# Designing a nanobody against a predicted ester cyclase

The target is a predicted ester cyclase from Neisseriaceae.

Target sequence: MTLTPNQQNVVDFYDMVFNQHKAAEAAEQYLADDYIQHNPTLADGKDGFVASVSPILAAVPTLRAEIKRVIAQDDLVVLHVHMKMHEADIGKAIVDIFRVNADGKLSEHWDVIQDIPEQAANGNGMF

Starting nanobody, numbered sequentially along the chain: QVQLQESGGGLVQAGGSLRLSCAASGNTDGIFFTGWYRQAPGKEREFVAAILGVGMTFYADSVKGRFTISRDNAKNTVYLQMNSLKPEDTAVYYCASGNLEYWGQGTQVTVSS

Computed backbone of the complex, before any changes:
């Protein structure tokens, strides 16, 4: 399935940050100068993204993110993500929403994050 | 400049509990990350747990399910609740913050069998 340019930019940004652990480089290349953060645990702006995320990547060099689904509507791109601290980690389920501006830069971000429980009411998994 | 001070270490029997504190003072504006690390004699310092902002948490496998990290913003203090302690948890525990620029002096945890 072919990604749109906006979808590709968001996927490439996400991979560069969470799989290549190049947060500063990714922010410079893909984030808009007026980037707006809505996750209350992350600092606002491009510099705030780097300052908030880089220490986690340094502390957990085996952290990886697998993008399960990419969805787009208008100028929004949504990622459904399985994030793990290492290959055997049960991990977190994440939905990330990015706005992409006319220049193809990521200008706004929301997310929801759920720790994946070991016990579940059904057997379907979270992905 | 930020100063970090750990407290709450001590001697405890296996299966017991301790609560470590990391109190921050100085200019704490813009400090979003606080992590706990530990170092046993003759071993490399290792990551234990971290909290980002008001509640996103990360744990090493060896402590997941047994340790809980939390933050009290009113006190500028991060806590590490350590339950079901094992002799293997014996180490000096350090807190770190500010993109790993600031470190406390460490607090000894000794778990006897």
């Amino acid at each position: 399935m072919t990604l749109t340019p906006n979808q590709q930019n968001v996927v490439d940004f996400y991979d560069m940050v969470f799989n290549q652990h190049k947060a500063a480089e990714a922010a410079e290349q893909y984030l808009a100068d007026d980037y707006i953060q809505h996750n209350p645990t992350l600092a606002d702006g491009k510099d705030g993204f780097v300052a908030s995320v880089s220490p986690i990547l340094a502390a957990v060099p085996t952290l990886r993110a697998e993008i399960k689904r990419v969805i787009a509507q208008d100028d929004l791109v949504v990622l459904h993500v399985h994030m793990k601290m290492h290959e055997a980690d049960i991990g977190k389920a994440i939905v990330d929403i990015f706005r992409v501006n006319a220049d193809g830069k990521l200008s706004e971000h929301w997310d929801v994050i759920q720790d994946i429980p070991e016990q579940a009411a059904n057997g379907n998994g979270m992905f | 400049q930020v100063q970090l001070q750990e407290s709450g270490g001590g001697l405890v029997q296996a299966g017991g509990s301790l609560r470590l504190s990391c109190a921050a003072s100085g200019n704490t504006d813009g400090i979003f990350f606080t992590g706990w690390y530990r170092q046993a004699p003759g071993k490399e310092r290792e990551f234990v747990a971290a909290i980002l902002g008001v509640g996103m948490t990360f744990y090493a496998d060896s402590v997941k399910g047994r340790f809980t990290i939390s933050r009290d913003n009113a006190k500028n203090t991060v806590y590490l609740q350590m339950n079901s302690l094992k002799p293997e948890d014996t180490a000096v525990y350090y807190c770190a913050s500010g993109n790993l620029e600031y470190w406390g002096q460490g607090t000894q945890v000794t778990v006897s069998s």

All structures and binding effects described here come from computation, and none has been measured in a laboratory.

## 1. Leu100 to phenylalanine

What does L100F do in the nanobody's CDR3? It is expected to reduce affinity. Leu100 rests against Ala58 on a target helix, and the larger ring spreads over Pro55, Ala58 and Ala59. Elsewhere, however, binder Leu52 loses contact with target Ser52, so the ring may gain its reach at the expense of the overall fit. The starting design remains the template for further changes.

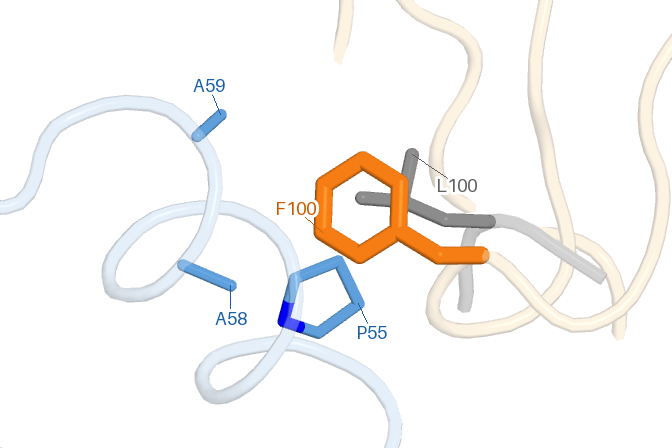
L100F beside target Pro55, Ala58 and Ala59, with the old side chain gray, the new one orange and target residues blue. Dashes in these pictures mark polar contacts in a single prediction; only those that persist from model to model count as bonds in the text.

## 2. Leu52 to asparagine

Can CDR2 take a polar side chain with L52N? The change is predicted to be severely damaging. Leu52 packs against target Leu42 and Ser52, whereas the asparagine candidate has no reliable bound position. The two side chains are similar in size, which suggests that nonpolar character is what matters here. Leucine stays.

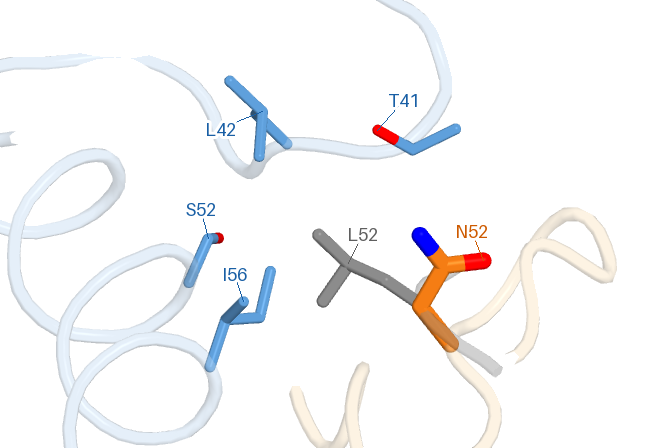
L52N with target Thr41, Leu42, Ser52 and Ile56.

## 3. Gly53 to asparagine

What happens when G53N adds a side chain next door in CDR2? This candidate is far less likely to bind, by the model. Gly53 only grazes Thr41 in a target loop, and with asparagine the complex cannot be modelled with confidence. An amide may be hard to satisfy here, though the contacts do not establish the cause. The template is unchanged.

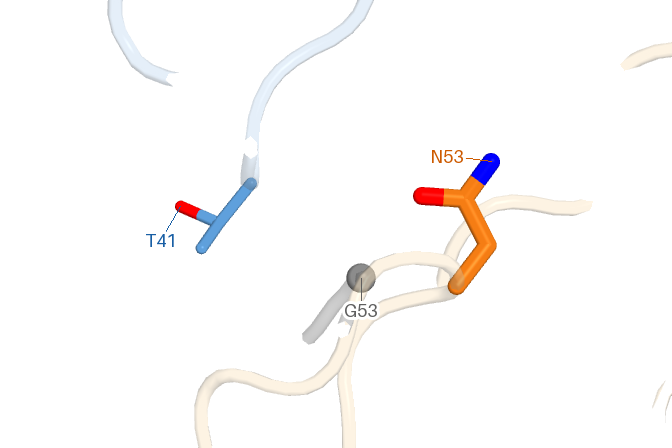
G53N near target Thr41.

## 4. Phe33 to valine

Will a smaller hydrophobic residue serve in CDR1, as in F33V? The modelled interface deteriorates sharply. Phe33 lies against Pro55 and Ile56 of the target helix, while valine leaves the binding arrangement uncertain. A short, branched side chain probably cannot cover the same surface as the ring, so phenylalanine is retained.

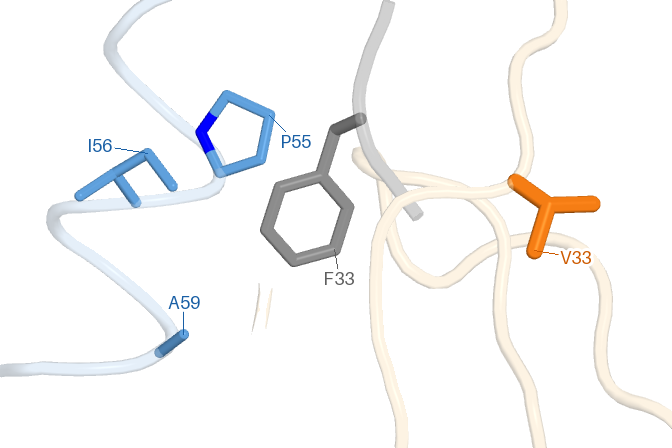
F33V laid onto the earlier design's pose, with target Pro55, Ile56 and Ala59.

## 5. Phe58 to leucine

How does F58L fare in CDR2? The candidate is expected to be a weaker binder. Phe58 packs against target Ile56, Met85 and Lys92, all of which leucine merely brushes. Binder Met56 also loses its contact with target Ile113. Leucine appears too small to fill the space between these helix, loop and strand residues, and the template keeps Phe58.

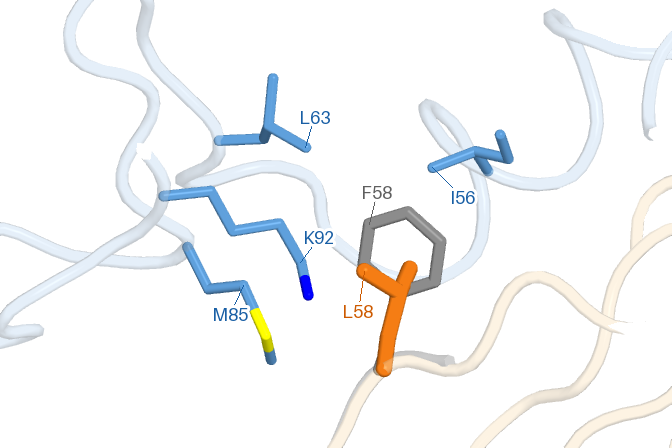
F58L among target Ile56, Leu63, Met85 and Lys92.

## 6. Gly53 to phenylalanine

What if G53F places an aromatic ring in CDR2? The change is predicted to be advantageous. Where glycine hardly reaches target Thr41, phenylalanine packs against it. Threonine has a methyl group as well as a hydroxyl, so a ring can plausibly bury surface there without needing the hydrogen-bond partners that asparagine would. This candidate becomes the template.

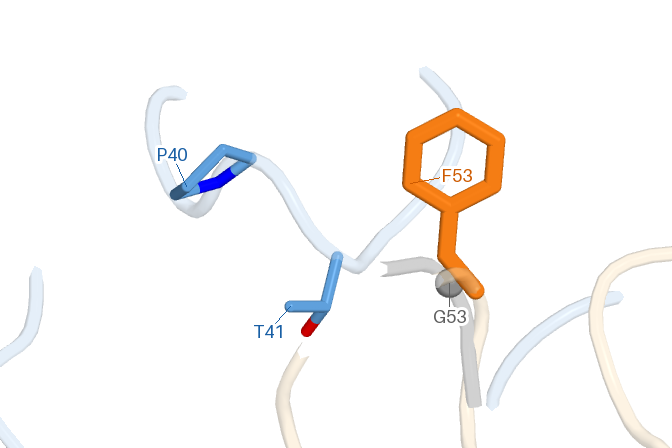
G53F beside target Pro40 and Thr41.

## 7. Phe32 to asparagine

What comes of exchanging a CDR1 ring for an amide with F32N? It is predicted to be tolerated, with no clear gain. Phe32 packs on target Ala43, while Asn32 instead hydrogen-bonds to the target's Ser52 and Thr41 backbone.

Other contacts shift too. Binder Leu52 gains target Ile56, binder Leu100 moves from target Ala58 to Pro55, and binder Phe33 loses the contact with target Ala59 that it has in this template. The gains and losses may cancel, and the change is not adopted.

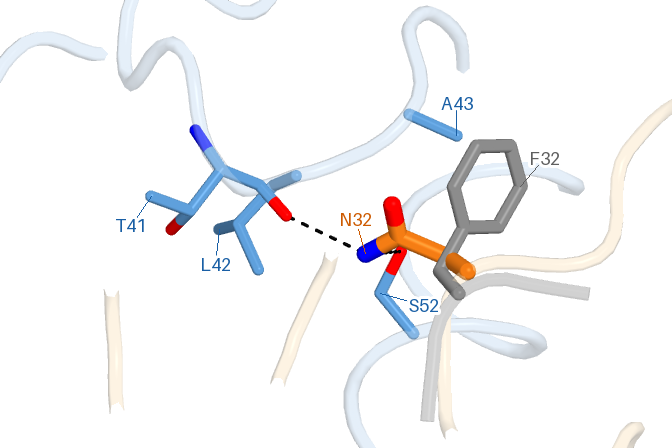
F32N with target Thr41, Leu42, Ala43 and Ser52.

## 8. Phe53 to serine

Could a hydroxyl suit this CDR2 position, through F53S? The change is expected to reduce affinity greatly. Phe53 packs on target Thr41, but the serine candidate yields no dependable complex. Lost packing is probably not the whole explanation, since glycine supports a modelled interface without it. Together with asparagine, serine suggests that small polar side chains are unwelcome here. Phe53 stays.

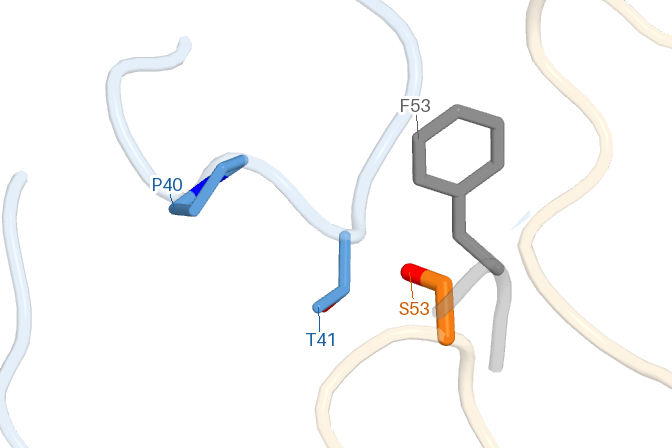
F53S near target Pro40 and Thr41.

## 9. Phe33 to isoleucine

Does F33I, with one more carbon than valine, behave differently in CDR1? It too is predicted to be severely damaging. In the template, Phe33 covers target Pro55, Ile56 and Ala59; with isoleucine, the nanobody cannot be placed reliably. Hydrophobicity alone seems insufficient, and the ring's breadth or flatness may be needed. The template stands.

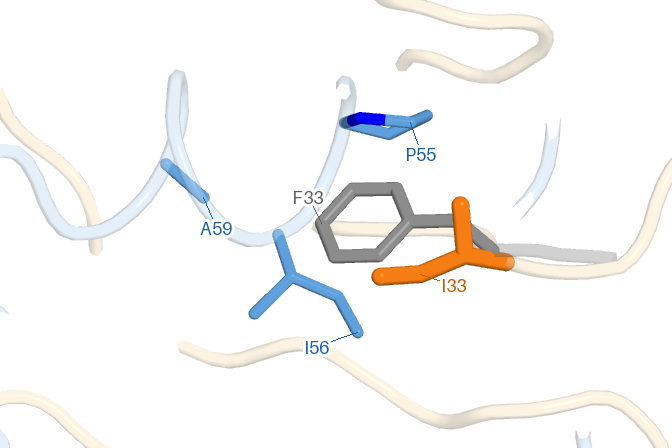
F33I with target Pro55, Ile56 and Ala59.

## 10. Leu52 to isoleucine

How does the interface respond when L52I moves a branch point in CDR2? Expected affinity stays about the same. Leu52 now contacts target Thr41, Leu42 and Ser52, whereas isoleucine packs on target Ile56 instead. Set beside the asparagine result, this suggests that being nonpolar matters more here than exact shape. With no clear advantage, the change is not carried forward.

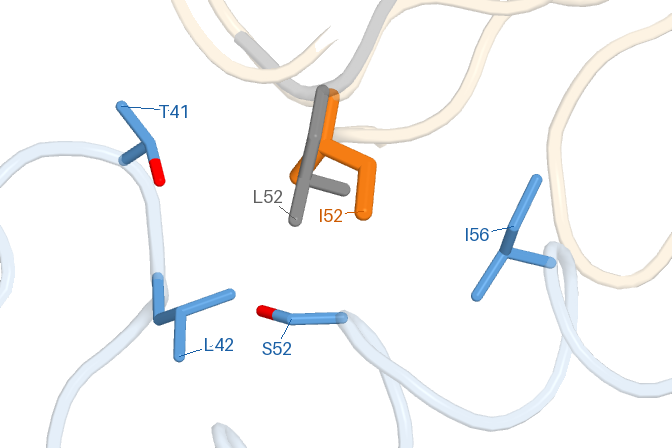
L52I among target Thr41, Leu42, Ser52 and Ile56.

## 11. Gly98 to isoleucine

What is the effect of adding bulk to CDR3 with G98I? By the model, binding becomes much less likely. Gly98 lies at the edge of contact with target Pro55, and the isoleucine candidate has no trustworthy bound position. The branched side chain may crowd the helix, or the loop may need a backbone shape that favors glycine. Gly98 is kept.

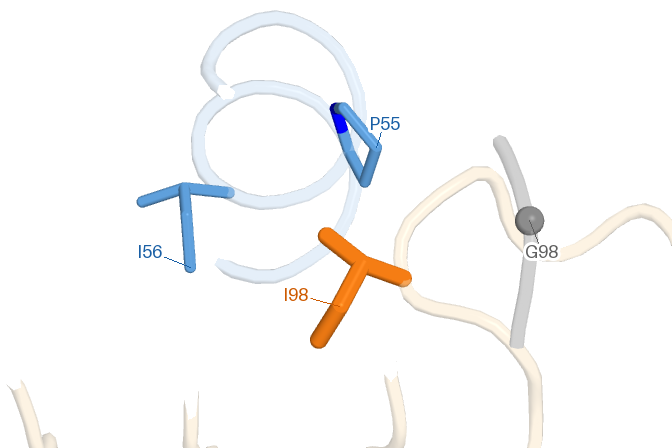
G98I laid onto the earlier design's pose, with target Pro55 and Ile56.

## 12. Leu100 to histidine

How does L100H compare with the template's leucine in CDR3? The modelled interface improves greatly. Leucine packs on target Ala58, while histidine packs on Pro55. Binder Asn99 also gains contact with Pro55, and binder Leu52 with target Ile56.

Aromatic rings often sit well against proline, but phenylalanine reaches Pro55 too and is predicted to be damaging, albeit on an earlier template. Histidine's smaller, more polar ring may let the nanobody settle better along the helix. This candidate is the new template.

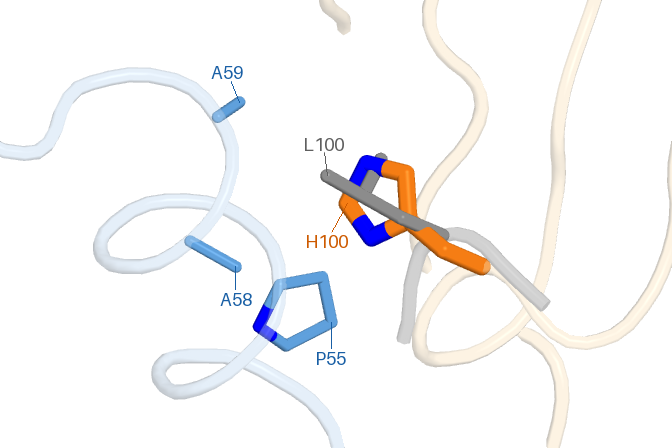
L100H beside target Pro55, Ala58 and Ala59.

## 13. Phe32 to asparagine, alongside His100

What does F32N do in CDR1 now that His100 is present? This time it is expected to enhance affinity. Packing on target Ala43 again gives way to hydrogen bonds with the target's Ser52 and Thr41 backbone. Binder Asn99 also gains contact with target Ser54, and no packing is lost elsewhere.

One reading is that His100 already positions the nanobody to suit these bonds, so they come at less cost. A change that is neutral in one background can be worth testing in another. Asn32 joins the template.

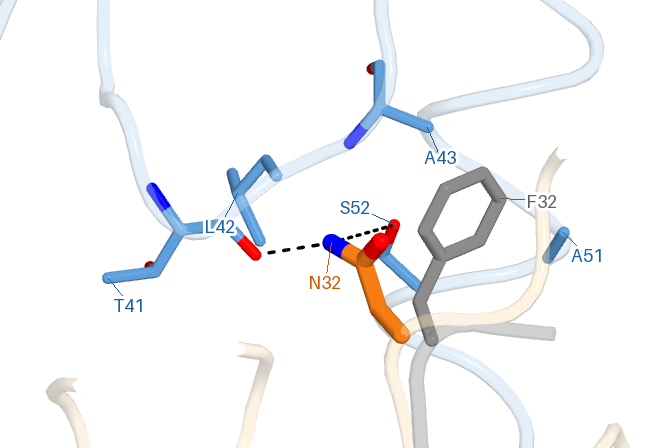
F32N with target Thr41, Leu42, Ala43, Ala51 and Ser52.

## 14. Thr57 to glutamine

Does the longer side chain of T57Q matter in CDR2? The change is predicted to be tolerated, making little difference. Both threonine and glutamine form a backbone hydrogen bond to target Lys92. Because the main chain provides the link, the choice between these side chains probably counts for little. The template keeps threonine.

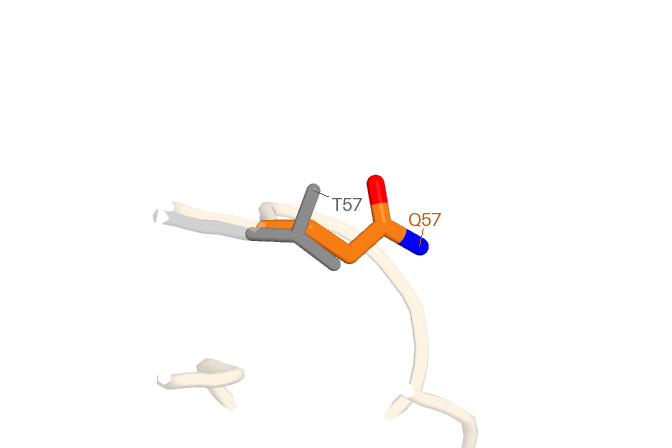
T57Q, with no target residue close enough to be drawn.

## 15. Gly55 to tryptophan

What follows when G55W puts a large ring at another CDR2 glycine? A weaker binder is expected. Gly55 scarcely meets target Thr41, while tryptophan packs against both Pro40 and Thr41. The added contacts do not explain the result, though replacing glycine may strain the loop. The change is left out.

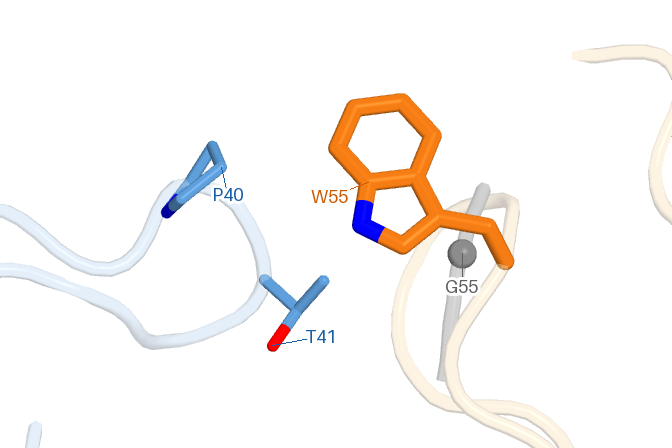
G55W beside target Pro40 and Thr41.

## 16. Phe33 to serine

Can CDR1 accommodate a small polar residue with F33S? The modelled interface deteriorates drastically. Phe33 packs on target Pro55 and Ile56, and with serine no credible complex emerges. Like valine and isoleucine, serine lacks the broad ring that seems to anchor the nanobody on this helix. Phe33 remains.

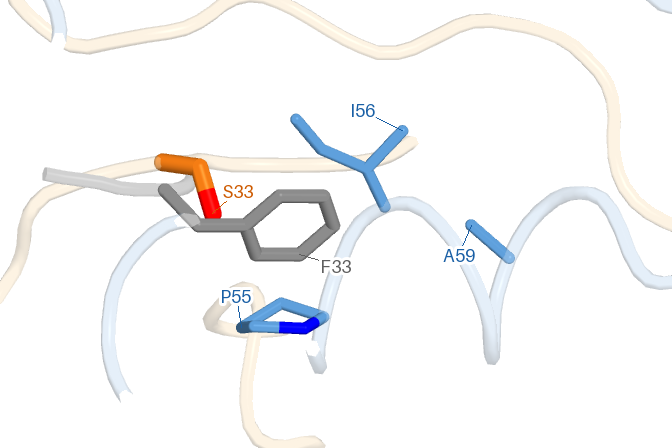
F33S with target Pro55, Ile56 and Ala59.

## The resulting design

The best design is candidate 13, which carries F32N+G53F+L100H. It has a confidently modelled interface and is expected to be a much stronger binder than the starting nanobody.

Its sequence is: QVQLQESGGGLVQAGGSLRLSCAASGNTDGINFTGWYRQAPGKEREFVAAILFVGMTFYADSVKGRFTISRDNAKNTVYLQMNSLKPEDTAVYYCASGNHEYWGQGTQVTVSS

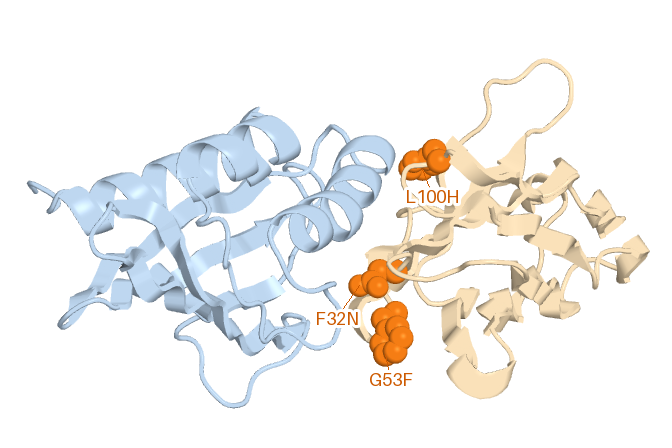
The whole final complex, with the target pale blue, the binder pale orange and the side chains that differ from the start as orange spheres.

## What the predictions favor against this target

The predictions favor close packing on the target helix around Pro55 and Ile56. Binder Phe33 covers both residues, and Phe58 links Ile56 to target Met85 and Lys92; each is preferred over the smaller replacements tried. Binder position 52 suits leucine or isoleucine, while position 100 does best with histidine against Pro55.

At the target loop around Thr41, the model favors phenylalanine at binder position 53. With His100 present, it also favors Asn32, which hydrogen-bonds to the target's Thr41 backbone and Ser52. Binder position 57 holds target Lys92 through its backbone and accepts threonine or glutamine.

Further contacts support the modelled interface, although no candidate changes the residues making them. Binder Phe47 packs on target Ala59 and Val60, Met56 on Thr41 and Ile113, and Asn99 on Ser54 and Pro55. In the framework, Asp61 hydrogen-bonds to target His86, and Lys64 forms a salt bridge with target Asp89.

The predictions argue against shrinking the binder's Phe33 or Phe58, placing small polar residues at 52 or 53, putting phenylalanine at 100, and adding bulk at Gly55 or Gly98. They favor side chains that fit the local shape and polarity, since touching more of the target does not by itself raise predicted affinity.